Side-chain replacements in a minibinder against a DUF4440 protein

The target was a DUF4440 domain-containing protein from Chloroflexota, possibly a single domain of it, and the binder was a 63-residue miniprotein.

Target sequence: MVNSESKKTNKQQLRAAESGAIRAVQEYMSALNEADHKTLFEKLHTPHIRIAGNDVTIYSTRKELEEDYLPGFMNRAGPSWKYTTLDSVEVLQSSVKKVHLFIQWTRYDEHDRPITTQQALWIMRKIDGRWGAQARSSFAPK

Starting binder: RRRYLVNNIAEANRPDITLAEAEALYREQREAREEMAEVGDVREVDRSLAILRDRIAELRARQ

Here is the predicted structure of the unmutated complex.
């Protein structure tokens, strides 16, 4: 027997999960662009796994993430990078504590010219009340 | 599957975009704003809309 209240609660929980995951990616991008690195790292879980090109990068601890993530990002983005936009987000799969997002992002230089546009899969998780990216697979060459 | 279009900045700034294309992008972005407002932050969508409005005005002035 299906309870009307049960369906409503589960549907509400899934919508909250999708919103939490989407907002976490939006806040990640804003934090990156504003150099709000404390907030940036709060939108990533550890271990954090990035797959791109021929590389698998693992940040096993918060300390590794905080020390190594931005040098890695700056190397990938290059010296012309000024900001990154989130162009689109598609919810592929959702559960109460895990959401798979397919996103498109574009990096821009200081003259608002696109440097590159790429797509990625982001695996978002809610851990200890916080939505963040646990893993992502990027089609960027690095 | 629900897809949320957050911005069209790259397409809006395409040098050879036509007025008709820019107006269509504006309408699409307006519709996407309503969907995004239900699940997330609309600040980037609104920035995209502002850029598109300026682009349309520029293209109209050329006609």
């Amino acid at each position: 027997m299906v309870n009307s209240e049960s369906k409503k609660t589960n549907k509400q929980q899934l919508r909250a999960a999708e919103s939490g995951a989407i907002r976490a990616v939006q806040e990640y991008m804003s934090a990156l662009n504003e150099a709000d690195h404390k907030t940036l790292f709060e939108k990533l879980h550890t271990p954090h796994i990035r797959i791109a090109g021929n590389d698998v990068t693992i940040y096993s601890t918060r300390k590794e993430l905080e020390e190594d993530y931005l040098p890695g990002f700056m190397n990938r983005a290059g010296p012309s990078w000024k900001y990154t936009t989130l162009d689109s987000v598609e919810v592929l799969q959702s559960s109460v504590k895990k959401v798979h997002l397919f996103i498109q992002w574009t990096r821009y230089d200081e003259h608002d010219r696109p440097i590159t546009t790429q797509q990625a899969l982001w695996i978002m998780r809610k851990i200890d009340g916080r939505w963040g990216a646990q893993a992502r697979s990027s089609f960027a060459p690095k | 599957r629900r897809r949320y279009l957050v911005n069209n900045i790259a397409e809006a700034n395409r040098p050879d975009i036509t007025l008709a294309e820019a107006e269509a992008l504006y309408r699409e972005q307006r519709e996407a704003r309503e969907e995004m407002a239900e699940v997330g932050d609309v600040r980037e969508v609104d920035r995209s809309l502002a850029i598109l409005r300026d682009r349309i005005a520029e293209l109209r002035a050329r006609q």

The site combined a helix face, bearing target Ser19, Ile22 and Gln26, with a strand edge running from Thr85 to Val91. Binder Arg2, Tyr4, Val6 and Asn7 made backbone hydrogen bonds along that edge, while binder Val39 and Asp41 met the helix. All structures and binding changes here were computed, not measured. Each variant was built on the best design so far, called the reference.

1. With G40F, the complex was predicted to be less stable. Binder Gly40, in a loop, had only grazed target Arg23 and Gln26, and the variant found no reliable binding mode. The loop may have lacked room for a ring, or needed glycine's backbone freedom.

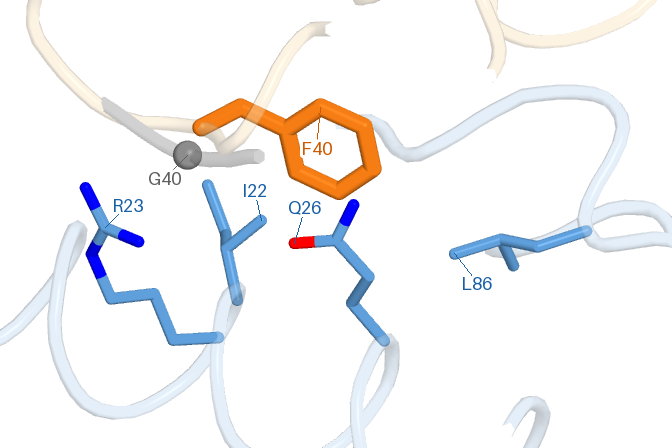
G40F near target Ile22, Arg23 and Gln26, with the old side chain gray, the new one orange and target residues blue. In every panel, a dashed line is a polar contact in that particular model; the text goes by what most predictions agree on, which may be fewer bonds.

2. Y4R ranked far below the reference for predicted binding. Binder Tyr4, on the strand, had rested against target Ile22 and paired with the Val89 backbone. With arginine no dependable complex emerged, suggesting that a flexible, charged chain covered Ile22 poorly.

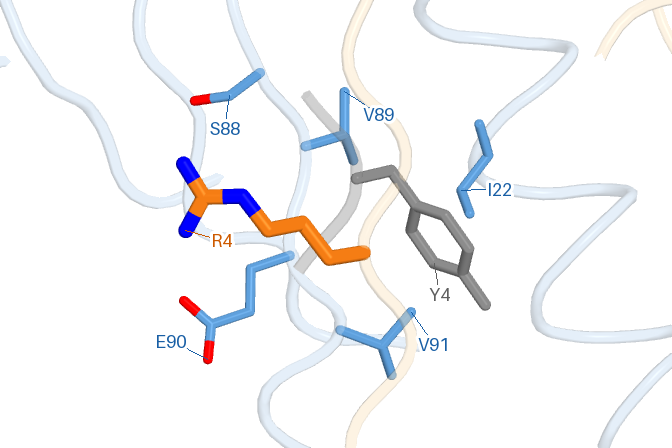
Y4R with target Ile22, Val89 and Val91.

3. With E44Q in place, the modelled binder roughly matched the reference. Binder Glu44, in the third helix, had brushed target Thr85 and Leu86, whereas glutamine hydrogen-bonded to Gln26 and Ser30. Such bonds may only repay the cost of displacing water, and the replacement was not kept.

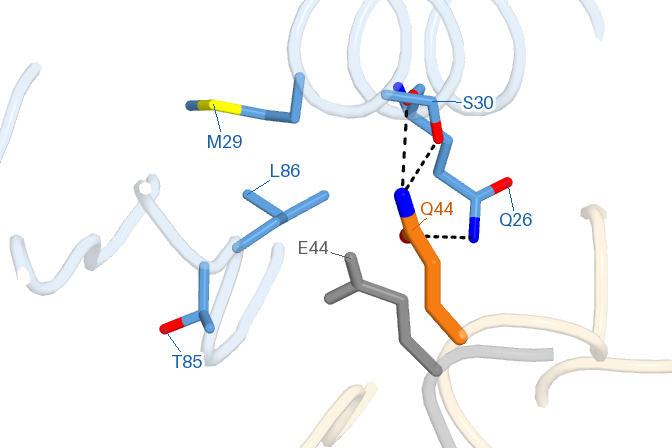
E44Q with target Gln26, Ser30, Thr85 and Leu86.

4. G40A brought a loss in predicted binding. The new methyl touched target Ile22, but binder Asn7 lost hydrogen bonds to Leu86 and the Asp87 side chain. Since even alanine fared worse, the loop probably favored glycine itself.

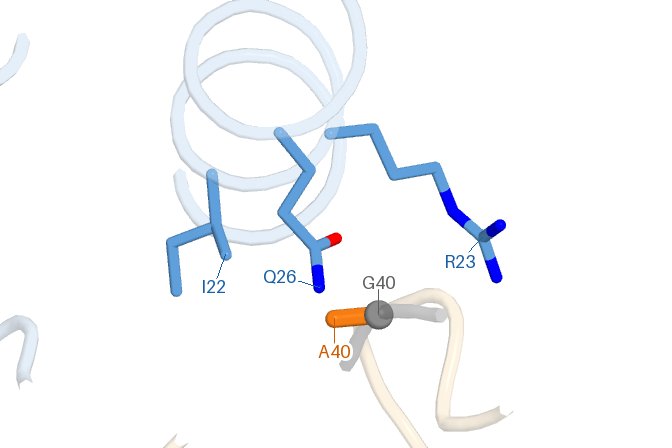
G40A with target Ile22, Arg23 and Gln26.

5. On acquiring V39L, the binder was expected to form a less stable complex. Binder Val39, in the second helix, had touched target Ile22 and made a backbone hydrogen bond to Ser19. Leucine kept these and reached Arg15 and Arg23, while binder Val6 and Asn7 loosened around target Asp87. The extra length may have disturbed the fit.

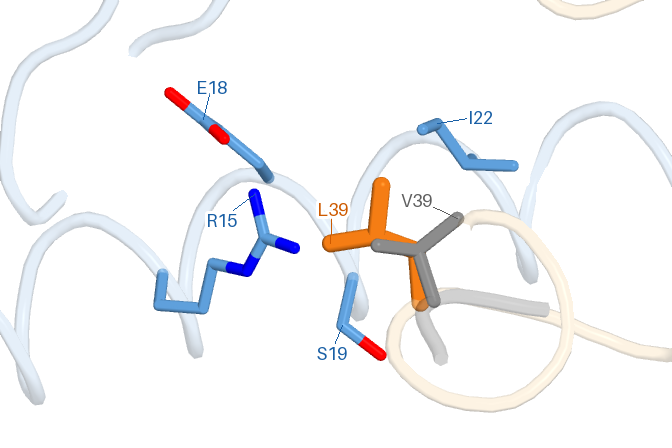
V39L with target Arg15, Ser19 and Ile22.

6. L5N/E44K ranked far lower for computed binding, with no credible placement on the target. Binder Leu5, on the strand, had barely reached target Asp87 and Ser88, and Glu44 was similarly peripheral. Asparagine's weak strand preference or the charge reversal could have been responsible.

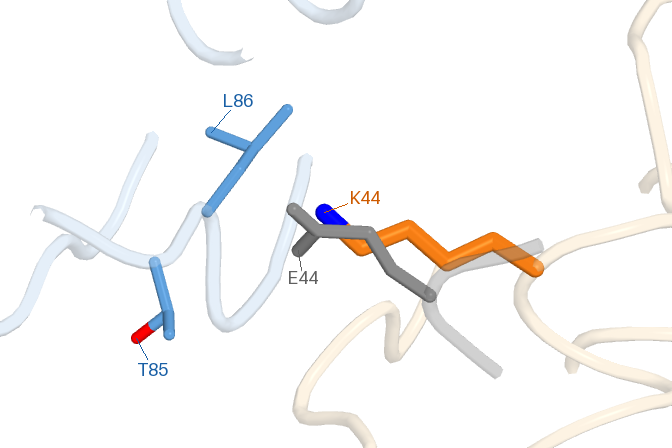
E44K with target Thr85 and Leu86.

7. Carrying R2V/V6R, the binder was predicted to underperform the reference. Valine at binder position 2 touched target Glu90, but the Glu18 salt bridge and Val91 backbone pairing were gone. Arginine at position 6 kept the backbone bond to target Asp87 but lost valine's packing on Leu86 and Asp87. Either change could have mattered.

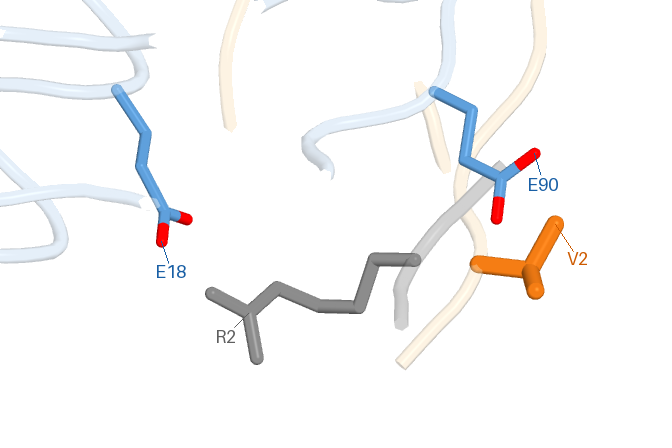
R2V with target Glu18 and Glu90.

8. For E44D/R47I, the computed consequence was a large loss of binding and no trustworthy pose. Both sat in the binder's third helix, where Glu44 made slight target contact and Arg47 none that persisted. An effect on the helix itself was plausible, as aspartate is a poor helix former.

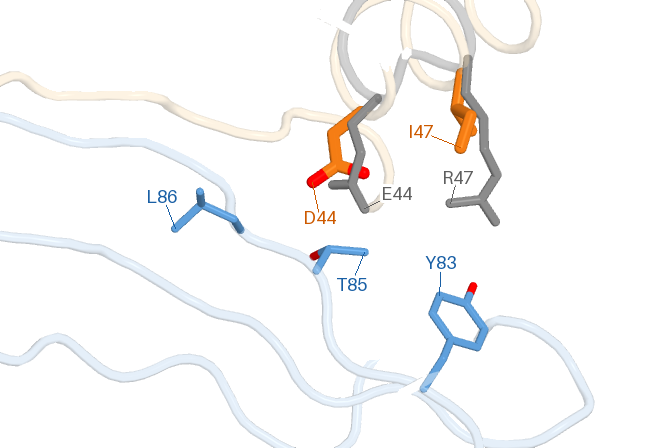
E44D/R47I, laid onto the earlier design's pose, with target Tyr83, Thr85 and Leu86.

9. With V6R/N7R, the modelled complex became far less stable and had no well-defined arrangement. Binder Val6 and Asn7, in the loop after the strand, had gripped target Leu86 and Asp87 through packing and hydrogen bonds. Arginines might have complemented Asp87 in charge, but were probably too long for this close approach.

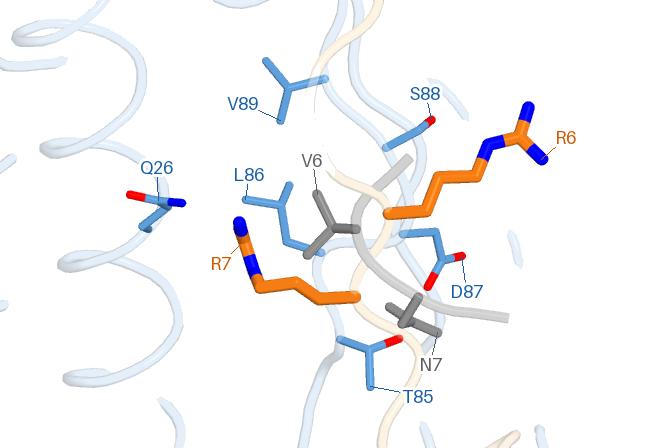
V6R/N7R with target Leu86, Asp87 and Ser88.

10. R3Y ranked higher for predicted binding and became the reference. Binder Arg3 had lain against target Glu90, whereas tyrosine only skimmed Val89 and Glu90, and binder Met36 gained contact with target Ile22. These contacts hardly explained the gain, though tyrosine's liking for strands may have helped.

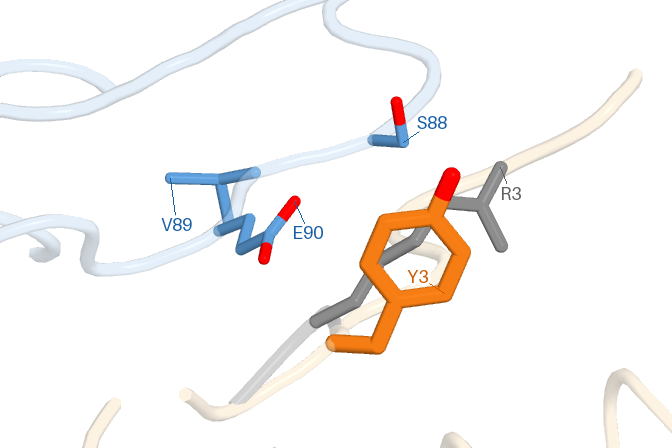
R3Y with target Ser88, Val89 and Glu90.

11. With V6I/A10R added, the binder was predicted to outbind the reference, and both replacements were carried forward. Binder Ile6 extended valine's packing from target Leu86 to Asp87 and Ser88, keeping the backbone bond. In the first helix, Arg10 exchanged alanine's backbone bond to target Tyr108 for contact with Pro114 and a hydrogen bond to Thr117. Longer reach may have helped at either position.

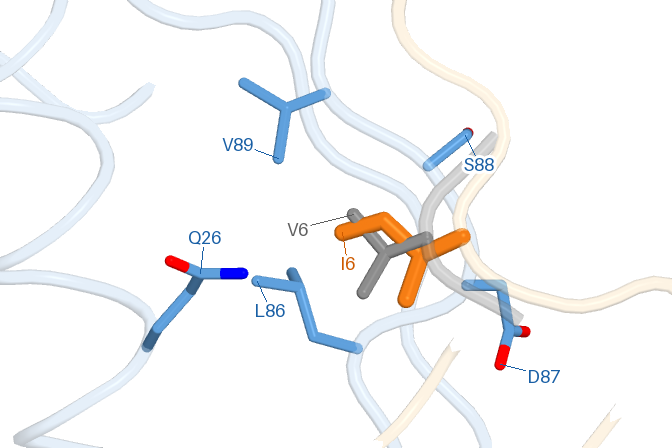
V6I with target Leu86, Asp87 and Ser88.

12. Y3N/V39Y produced a large drop in expected binding. Binder Tyr3 by now lay on target Ser88 and Glu90, and asparagine kept only Glu90. Tyr39 reached target Arg15 but gave up Ile22. This echoed the poor showing of leucine at 39, although losing the ring at position 3 could also have contributed.

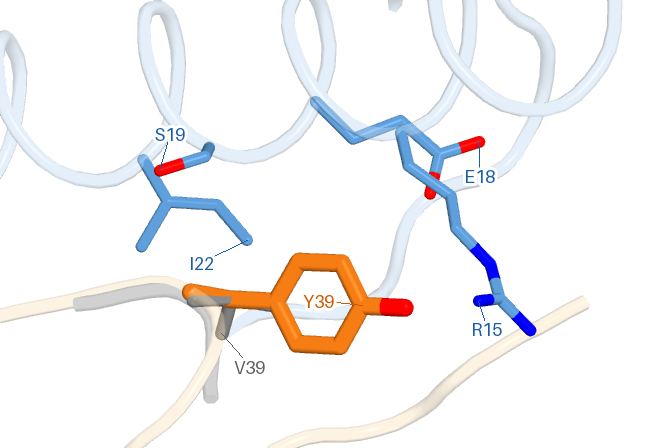
V39Y with target Arg15, Ser19 and Ile22.

13. M36F/I51A gave a complex predicted to be more stable, and it became the reference. Binder Met36, in the second helix, had been marginal against target Ile22 and Gln26, whereas phenylalanine settled onto both. Position 51 had no lasting target contact before or after. The ring was the likelier cause, though it was not tested alone. Binder Asn7 lost hydrogen bonds to target Leu86 and the Asp87 side chain, so these seemed dispensable.

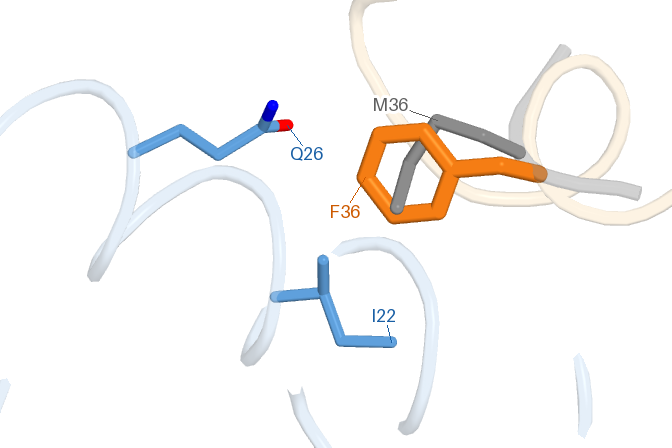
M36F with target Ile22 and Gln26.

14. F36W ranked far lower for modelled binding. Tryptophan still covered target Ile22 and Gln26, but binder Val39 moved its backbone bond from Ser19 to Arg23, and binder Ile6 came off Val89. The larger ring may have nudged its neighbors out of place.

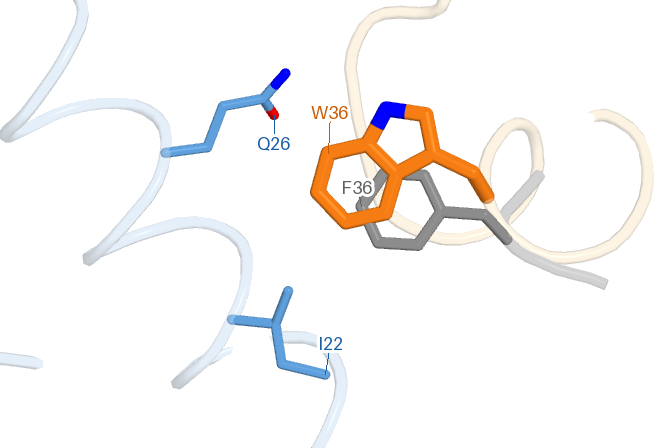
F36W with target Ile22 and Gln26.

15. With I6F in place, the binder was expected to fall short of the reference. Binder Ile6 had packed on target Leu86 and Val89 and paired with Asp87, but phenylalanine held no stable contact. The pose shifted, with binder Arg1 replacing Arg2 as the backbone partner of target Val91. The ring was probably too bulky.

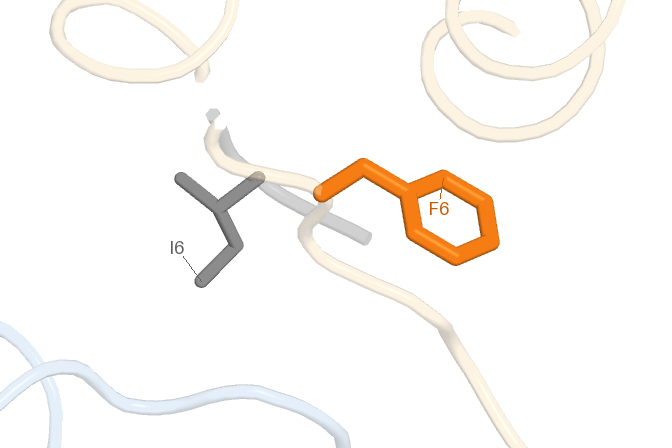
I6F, with the old binder laid onto the new pose and no target residue close enough to draw.

16. I6G caused a large loss in computed binding. Glycine kept the backbone bond to target Asp87 but left Leu86 and Val89 without isoleucine's packing, and the strand pairing slipped in the same way. A medium-sized side chain at binder position 6 apparently held the strand in register.

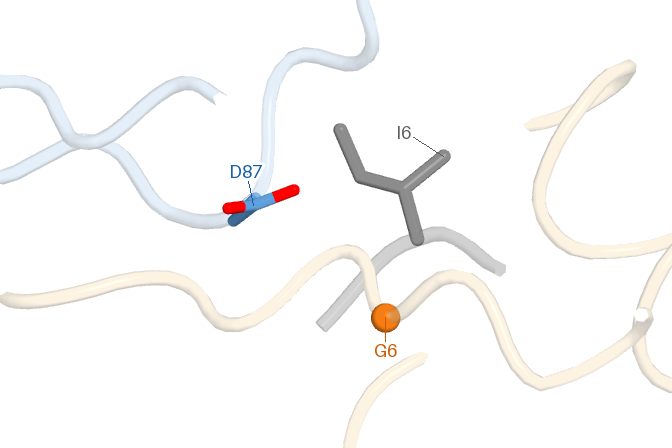
I6G near target Asp87, with the old binder laid onto the new pose.

17. With R1H, the predicted complex was about as stable as before. Terminal binder Arg1 had formed a salt bridge with target Glu90. Histidine lost it but touched Glu90 and Leu92 and hydrogen-bonded to the Leu92 backbone. The exchange seemed even, and arginine stayed.

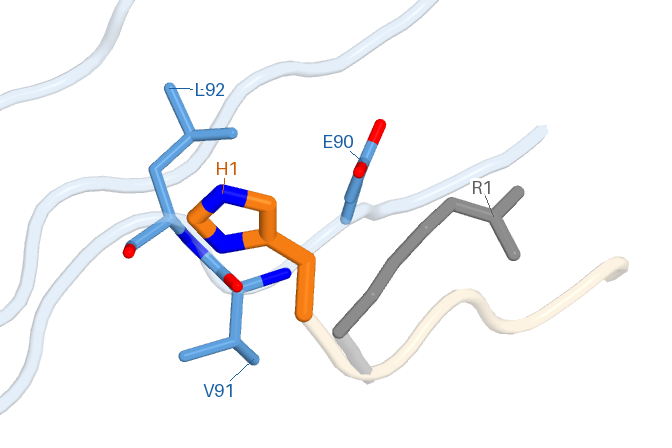
R1H with target Glu90, Val91 and Leu92.

18. Y4F/F36Y ranked far below the reference for predicted binding. Binder Phe4 preserved tyrosine's contacts with target Ile22 and Val89, while Tyr36 kept phenylalanine's packing and added a hydrogen bond to Gln26. The contacts did not explain the loss, and neither hydroxyl change was tested alone.

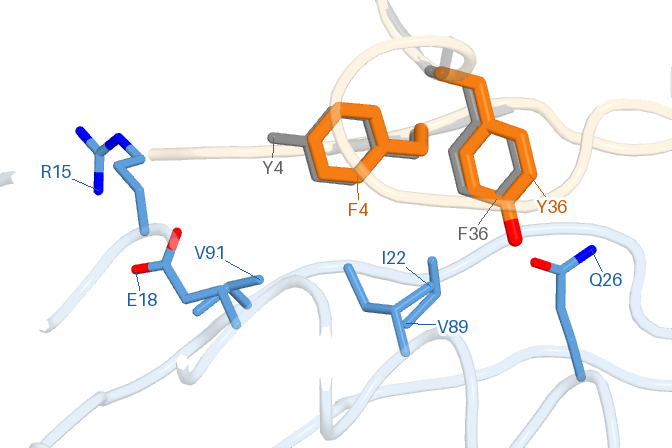
Y4F/F36Y with target Ile22, Gln26 and Val89.

The best design was variant 13, which differed from the start by R3Y/V6I/A10R/M36F/I51A. Its predicted binding was far better than the starting binder's, and its interface was modelled with confidence.

Final binder: RRYYLINNIREANRPDITLAEAEALYREQREAREEFAEVGDVREVDRSLAALRDRIAELRARQ

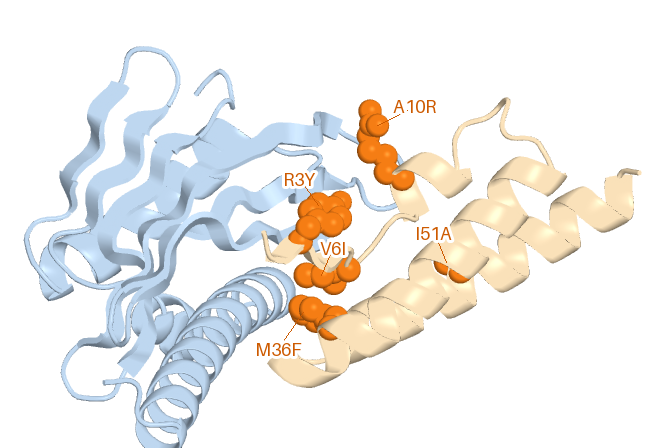
The final complex, with the target pale blue, the binder pale orange and side chains that differ from the start as orange spheres.

The predictions favored a binder that paired with the target's strand edge while covering Ile22. Binder positions 2, 4, 6 and 7 supplied backbone bonds to target Val91, Val89 and Asp87. Along this stretch, the preferred side chains were tyrosine at 3 over Ser88 and Glu90, tyrosine at 4 on Ile22, and medium-sized, branched isoleucine at 6 against Leu86 and Val89. Arg10 reached target Thr117, though its contribution was never isolated, and position 1 accepted arginine or histidine.

Against the target helix, the models favored phenylalanine at binder position 36, compact valine at 39 and glycine at 40, with the Asp41 backbone bonded to target Gln26. They disfavored extra bulk at 36, 39 and 40, glycine or phenylalanine at 6, arginine at 4, and the paired replacements that put arginine at 6 or 7. Added hydrogen bonds did not reliably improve predicted binding, and a close fit that preserved the strand register seemed to matter more.